Interviewer: How does a binder grip a site where charged lysines lie beside nonpolar proline, leucine and phenylalanine? That is the problem posed by this polyketide cyclase/dehydrase from Bacteroidota.

The target sequence: MQNSIVLLLTLMLMSSFGSAQSNTHFSHTLETAASPEKIWQIWSDVPNWNQWDEGLKSAELKGAFALNAAGVLIPDKGPKSKFRITNLKAGHSYTFKTKLPLGALHVKRFLEVKQGRTFFTHEVWFTGVSKGIFGNALGKNYRKILPGVMGKIKTIAEH

The starting minibinder, 66 residues long: PNYLKIMLEYIEAGDTEGMYDYFAEEWEYYFQNNDDYDYDDDDDYSEDDLILQIAYVVALALIEAQ

The predicted pose of the binder on its target:
């Protein structure tokens, strides 16, 4: 009797515990010579997100860059969307949430300083019963372009 | 609008792109007009709002299956 089915199920479970990425949950990290404060300035300048966020026509935030602040994203294609800052550690990290039909999109951006070297990460994930559909419809492309998006931030920050 | 009837008519016609366009525009319209909408939790969707969201997701799923 072959144990191939048990081995396959075990490998699938073990890959779930690893740092696996998917179209519904992915991240990218870059190192920069720029200060963490410079990255934070670029991230918190919502009206200028379209300078680096490929596929974004414009963005606005109502009021200060703060927890529970609400804003609007207007993509090049598709419906405009509202977002809200759902987590904030000033100078370190933030998360914003965009409501989708039967679900949501979450974007977290955070800084790390390791041995005097500055790293910044963008993390994206979908939630809700629609996460599989929107992971394929939106996440697949977002995952592909994310390194280039962050490369533009790095270029802006270092000049 | 009777969103269930509209959705079924698009499905019967095989017009998945038209279905997506209609329900994506309805989603944008109603959520633009609810600028004061609470983002925390929306378990209290009306039947029409729930059907609208289902129809949007179904239209998108049908497009992706092509």
């Amino acid at each position: 009797m072959q144990n191939s089915i048990v081995l396959l199920l075990t490998l699938m479970l073990m890959s779930s515990f690893g740092s696996a990425q998917s179209n519904t949950h992915f991240s990218h990290t870059l190192e920069t010579a720029a200060s963490p404060e410079k990255i934070w300035q670029i991230w918190s300048d919502v009206p200028n997100w379209n300078q680096w966020d490929e596929g974004l026509k414009s963005a606005e935030l109502k009021g200060a860059f703060a927890l529970n602040a609400a804003g609007v994203l207007i993509p090049d294609k598709g419906p405009k969307s509202k977002f809200r800052i759902t987590n904030l550690k000033a100078g370190h990290s933030y998360t914003f949430k965009t409501k989708l039909p039967l679900g949501a999109l979450h974007v977290k951006r955070f800084l790390e300083v390791k041995q005097g070297r500055t790293f910044f990460t963008h993390e994206v994930w979908f939630t809700g019963v629609s996460k599989g559909i929107f992971g394929n419809a939106l996440g697949k492309n977002y995952r592909k372009i994310l390194p280039g998006v962050m490369g533009k931030i790095k270029t802006i920050a270092e000049h | 609008p009777n969103y269930l009837k509209i959705m079924l008519e698009y499905i019967e016609a095989g017009d998945t792109e038209g279905m997506y366009d209609y329900f994506a525009e309805e989603w944008e319209y109603y959520f633009q007009n609810n600028d004061d909408y609470d983002y925390d939790d929306d378990d209290d969707y009306s039947e029409d709002d729930l059907i609208l969201q289902i129809a949007y997701v179904v239209a998108l799923a049908l497009i992706e299956a092509q």

Designer: Lysine offers both a charge to pair with and a hydrocarbon stem to lean on. The binder's second helix and acidic loop face the lysines, while its third helix covers the nonpolar patch. All structures and binding changes here are computed predictions, unconfirmed by measurement.

Interviewer: What happens when the binder takes L50R/Q53R?

Designer: Predicted binding is weaker than at the start. In the third helix, Arg53 still touches target Pro101 and Leu102 but lacks Gln53's hydrogen bond to the Leu102 backbone. Arg50 finds no lasting partner, and binder Asp40 loses its salt bridge to target Arg84. Positive charges may suit this nonpolar loop poorly.

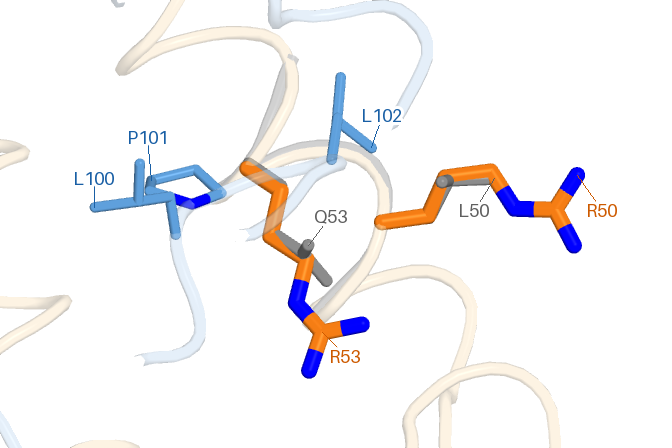
L50R/Q53R beside target Pro101 and Leu102, with old side chains gray, new ones orange and target residues blue. Dashes in these pictures mark polar contacts in a single prediction; the description keeps to bonds found in a majority of the models.

Interviewer: And Q53V/Y56L?

Designer: It scores far below the start, with no reliable bound arrangement. Valine cannot supply glutamine's side-chain hydrogen bond, and leucine replaces a ring that lay against target Pro101 and Phe134. Either loss could matter.

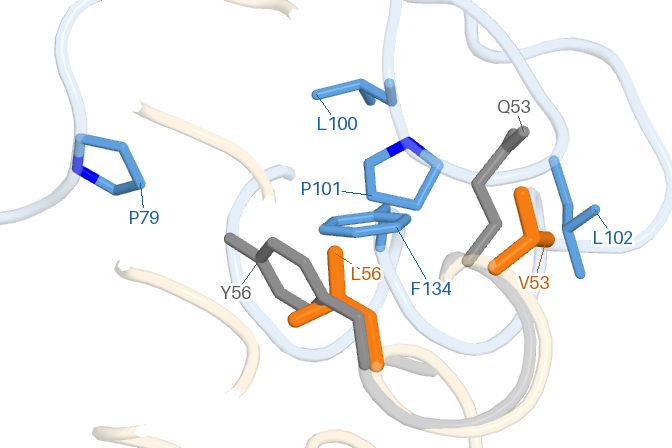
Q53V/Y56L laid onto the earlier pose, near target Pro101, Leu102 and Phe134.

Interviewer: What about Q32F/Y39F?

Designer: This is a better predicted binder and becomes the running best. In the second helix, Gln32 touched only target Lys80, whereas Phe32 also reaches Val72, Ser81 and Lys82. In the binder's loop, Tyr39 met target Lys82, and Phe39 adds Phe83, Arg84, Thr98 and Lys99. Nonpolar rings plausibly suit the long stems of these basic residues, though the credit is shared.

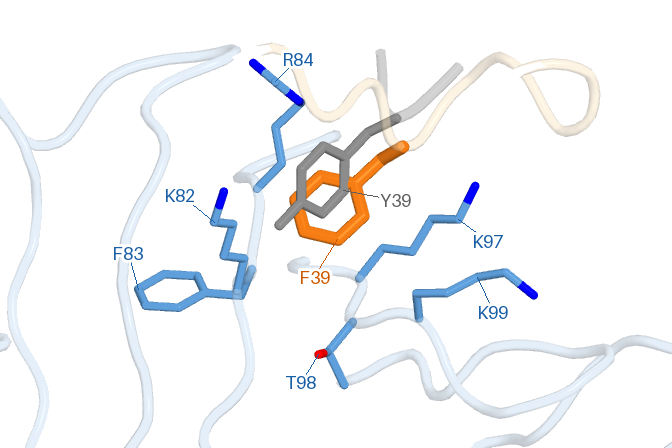
Y39F among target Lys82, Phe83, Arg84 and Lys99.

Interviewer: Building on that, how does E28Q/F32D fare?

Designer: It is inferior by the score. Asp32 trades the ring's broad contact for a salt bridge to target Lys80, and Gln28, on the same helix, loses Glu28's hydrogen bond to that lysine's backbone. Charge pairing apparently does not make up the difference.

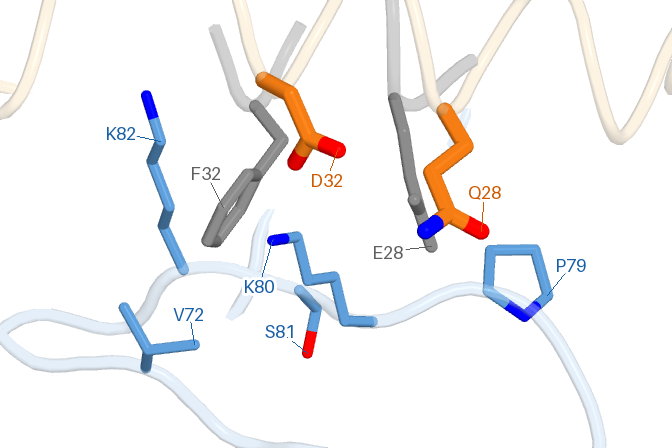
E28Q/F32D near target Val72, Pro79, Lys80 and Lys82.

Interviewer: And F32D/F39Y?

Designer: That scores below the running best. Asp32 again pairs with target Lys80, while Tyr39 hydrogen-bonds to the backbone of target Lys82 and Lys99. With the loop still engaged, the missing Phe32 ring is the likelier cause.

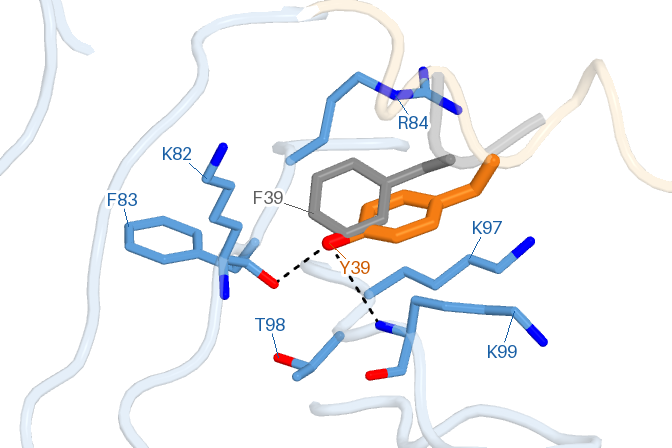
F39Y beside target Lys82, Arg84, Lys97 and Lys99.

Interviewer: What does F32W/V57F do?

Designer: Predicted binding is much weaker. Trp32 still meets target Val72 and Lys80 but no longer nestles against Ser81 and Lys82, despite a backbone hydrogen bond to the latter. In the third helix, Phe57 reaches target Ile133 and gives up valine's contact with Pro101. The larger rings may fit poorly, although the contacts hardly explain so large a drop.

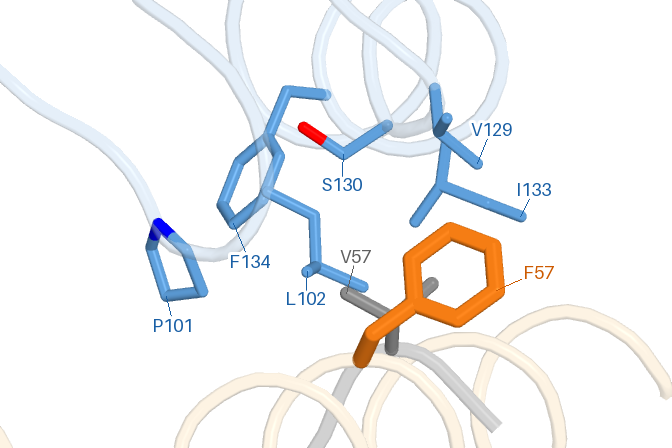
V57F near target Pro101, Leu102, Ser130 and Ile133.

Interviewer: How about E28Q/F39Y?

Designer: It scores about level with the running best, which stays. Gln28 lets go of target Lys80, and Tyr39 only grazes target Arg84 and Lys97. The contacts do not explain this tolerance, but it points to F32D as the costly edit in the earlier pairs.

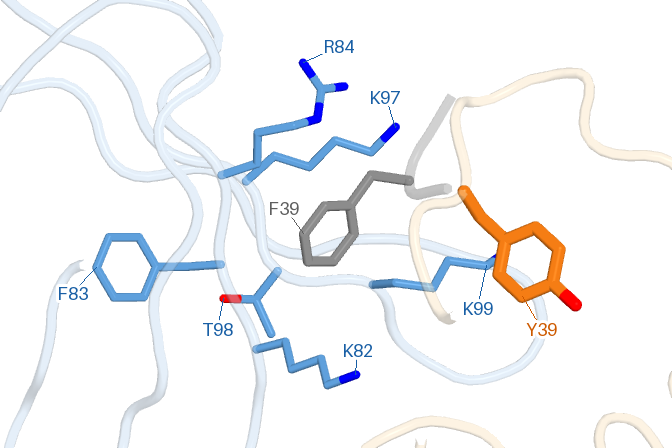
F39Y with target Lys82, Arg84, Lys97 and Lys99.

Interviewer: What comes of W27I/F32E?

Designer: It is a poorer predicted binder. In the second helix, Ile27 keeps target Pro79 and Pro101 but loses tryptophan's reach to Lys99 and Leu100. Glu32 contacts only target Lys80, forming a salt bridge, and the binder shifts. Again, an acid seems a poor substitute for the ring.

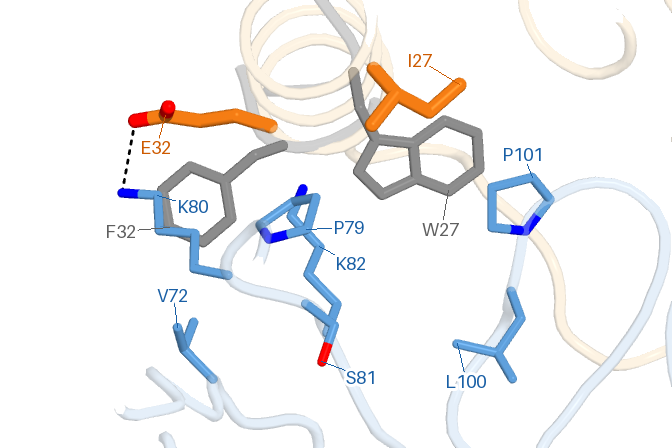
W27I/F32E near target Pro79, Lys80, Leu100 and Pro101.

Interviewer: And E64S alone?

Designer: Predicted binding is essentially unchanged, and the edit is not kept. Near the third helix's end, Glu64 rested against target Asn136, and Ser64 hydrogen-bonds to it. The negative charge appears dispensable.

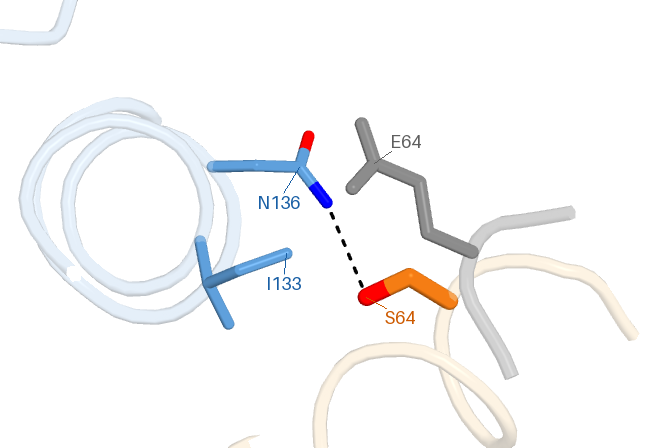
E64S beside target Ile133 and Asn136.

Interviewer: What about N2D/F32G?

Designer: It scores far below the running best, and its placement is uncertain. Binder Asn2 had no persistent target contact. Glycine removes the Phe32 ring and can destabilize a helix, making it the stronger suspect.

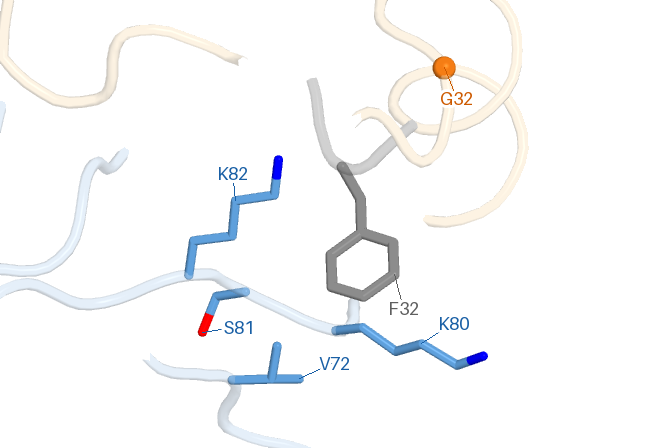
F32G laid onto the earlier pose, near target Val72, Lys80, Ser81 and Lys82.

Interviewer: How does Q53M do?

Designer: Predicted binding is far weaker, with no dependable pose. Methionine is about glutamine's size but has no amide to bond with the backbone of target Leu102. This round isolates position 53 and suggests that filling the space is not enough.

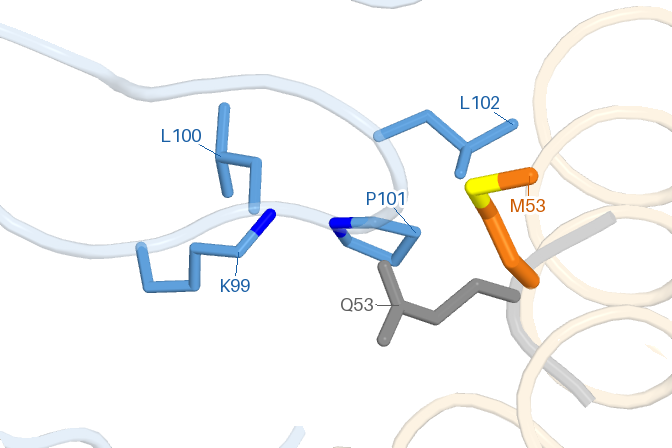
Q53M laid onto the earlier pose, beside target Pro101 and Leu102.

Interviewer: And E28Q/L50G?

Designer: It is greatly inferior by the score. Gln28 retains glutamate's contacts here, and Leu50 only brushed target Leu102, so contacts at the edited positions explain little. Glycine may loosen the binder's third helix. Some second-helix contacts with target Pro79 and Pro101 vanish, but they also did with E28Q/F39Y.

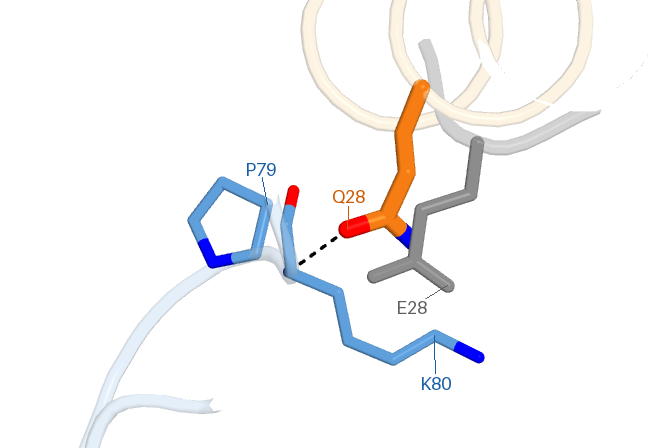
E28Q beside target Pro79 and Lys80.

Interviewer: What happens with F23N/L50T?

Designer: It is a much poorer predicted binder and cannot be placed reliably. Phe23, in the second helix, lay against target Pro101. Both edits make nonpolar positions more polar, which might disturb the binder's own fold.

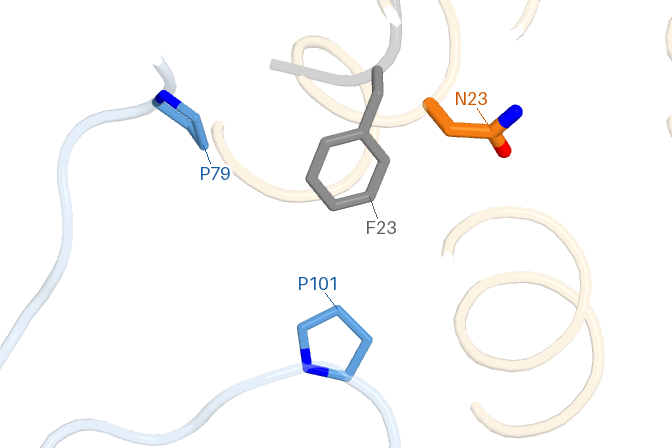
F23N near target Pro79 and Pro101.

Interviewer: And F23S/F32D?

Designer: That scores below the running best. Ser23 loses touch with target Pro101, and Asp32 is left with its salt bridge to target Lys80. The decline resembles the other Asp32 rounds, so serine's share is unclear.

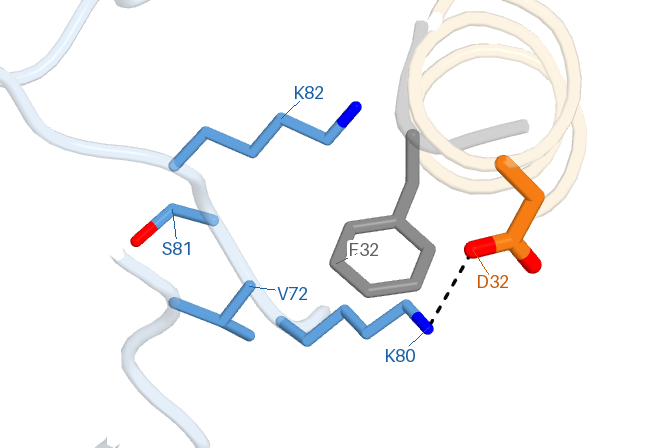
F32D among target Val72, Lys80, Ser81 and Lys82.

Interviewer: What does Y37D/Q53F give?

Designer: Much weaker predicted binding, without a trustworthy pose. The loop's Tyr37 had leaned on target Lys82, and phenylalanine cannot reproduce Gln53's hydrogen bond. This fits the other replacements at 53, though Asp37 may contribute.

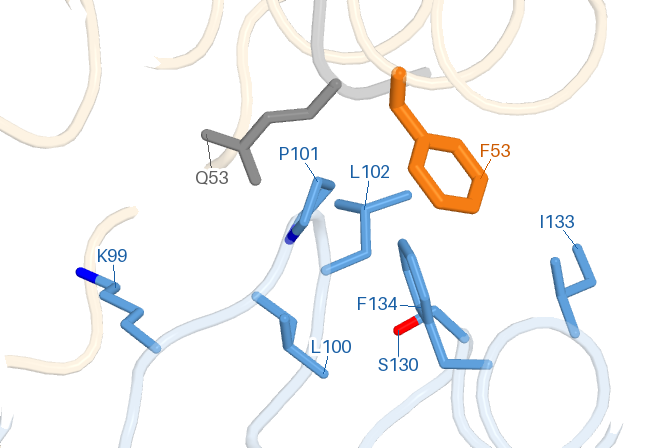
Q53F near target Pro101, Leu102, Ser130 and Phe134.

Interviewer: How about E64L?

Designer: It is superior by the score and becomes the running best. Where Glu64 touched target Asn136, Leu64 also covers Ala137, and binder Leu60 regains contact with that alanine. Leu60 did so with Ser64 too, without benefit, so leucine's own nonpolar surface against the target helix probably matters.

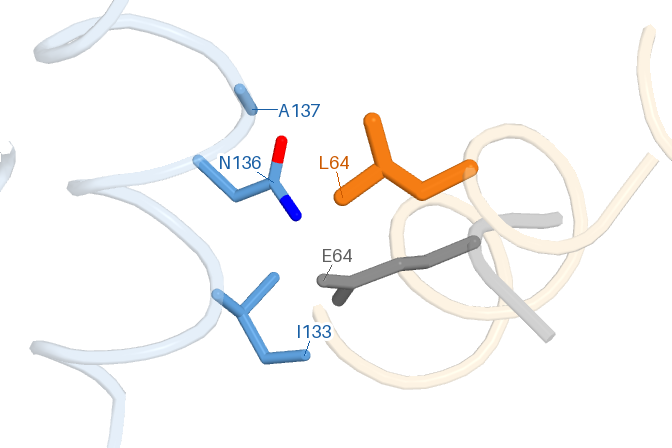
E64L beside target Ile133, Asn136 and Ala137.

Interviewer: From there, what does W27Y/Y30A do?

Designer: It scores about the same, and neither edit is carried forward. Tyr27 keeps target Pro101 while giving up Lys99 and Leu100, and binder position 30 has no stable target contact either way. A smaller ring seems sufficient at 27.

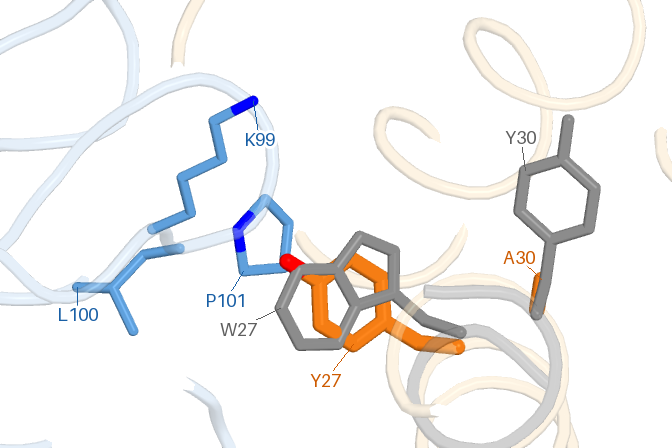
W27Y/Y30A with target Lys99, Leu100 and Pro101.

Interviewer: And E28Q/F32D, now with Leu64 present?

Designer: Predicted binding is weaker again. Gln28 keeps its hydrogen bond to the target Lys80 backbone this time, while Asp32 swaps the ring's contacts for the salt bridge. That further implicates the loss of Phe32.

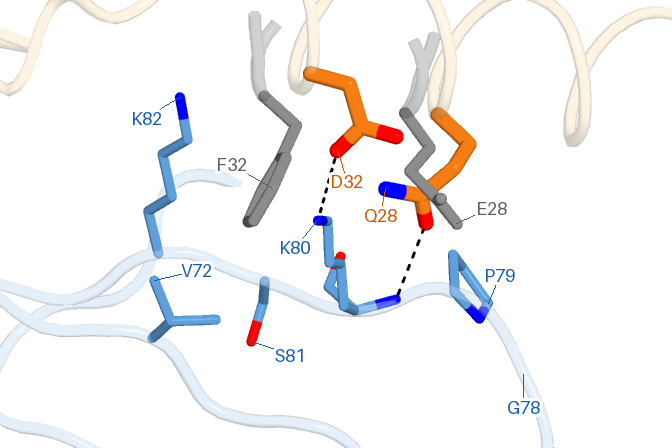
E28Q/F32D near target Val72, Pro79, Lys80 and Lys82.

Interviewer: What about W27Y/F31V?

Designer: It scores above the running best and replaces it. Tyr27 again touches only target Pro101. In the second helix, Phe31 lay against target Lys99, whereas Val31 sits against Lys82 and bonds to it through the binder's backbone. Binder Asp38 gains a backbone hydrogen bond to target Lys99. Less bulk may let the helix and loop settle closer, but valine is never tested alone.

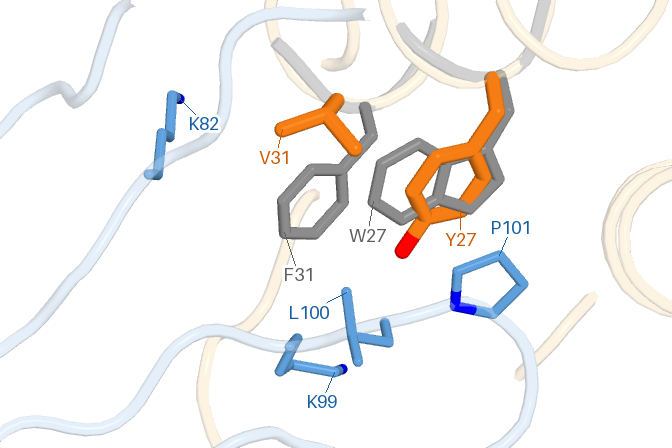
W27Y/F31V beside target Lys82, Lys99 and Pro101.

Interviewer: Which design is best overall?

Designer: The one carrying W27Y/F31V/Q32F/Y39F/E64L. It is a far better predicted binder than the start, with a confidently modelled interface.

Its sequence: PNYLKIMLEYIEAGDTEGMYDYFAEEYEYYVFNNDDYDFDDDDDYSEDDLILQIAYVVALALILAQ

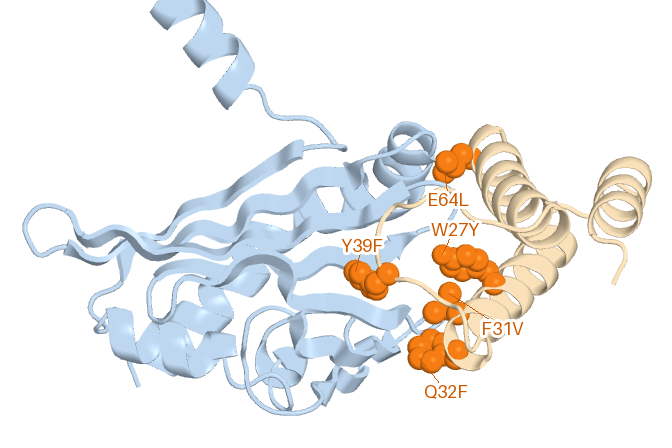
The whole final complex, with the target pale blue, the binder pale orange and side chains that differ from the start as orange spheres.

Interviewer: So what does this target want from a binder?

Designer: The predictions most clearly favor phenylalanine at binder position 32, spread over target Val72 and Lys80 through Lys82, and glutamine at 53, hydrogen-bonded to the target Leu102 backbone. Along the third helix, they favor nonpolar coverage: binder Tyr56, Val57, Leu60 and Leu64 span target Pro101 and the helix bearing Ile133, Phe134 and Ala137.

The preferred design also pairs Tyr27 with a compact Val31 and lays Phe39 across the target's strands, though tyrosine can be tolerated at 39. Its loop holds target Lys99 through backbone hydrogen bonds and Lys97 through a salt bridge from binder Asp41.

The predictions argue against replacing Gln53, or trading Phe32 for an acid simply because a lysine is near. They also disfavor glycine at 32, enlarging 32 and 57 together, and replacing Leu50 despite its slight contact, although those warnings rest on paired edits.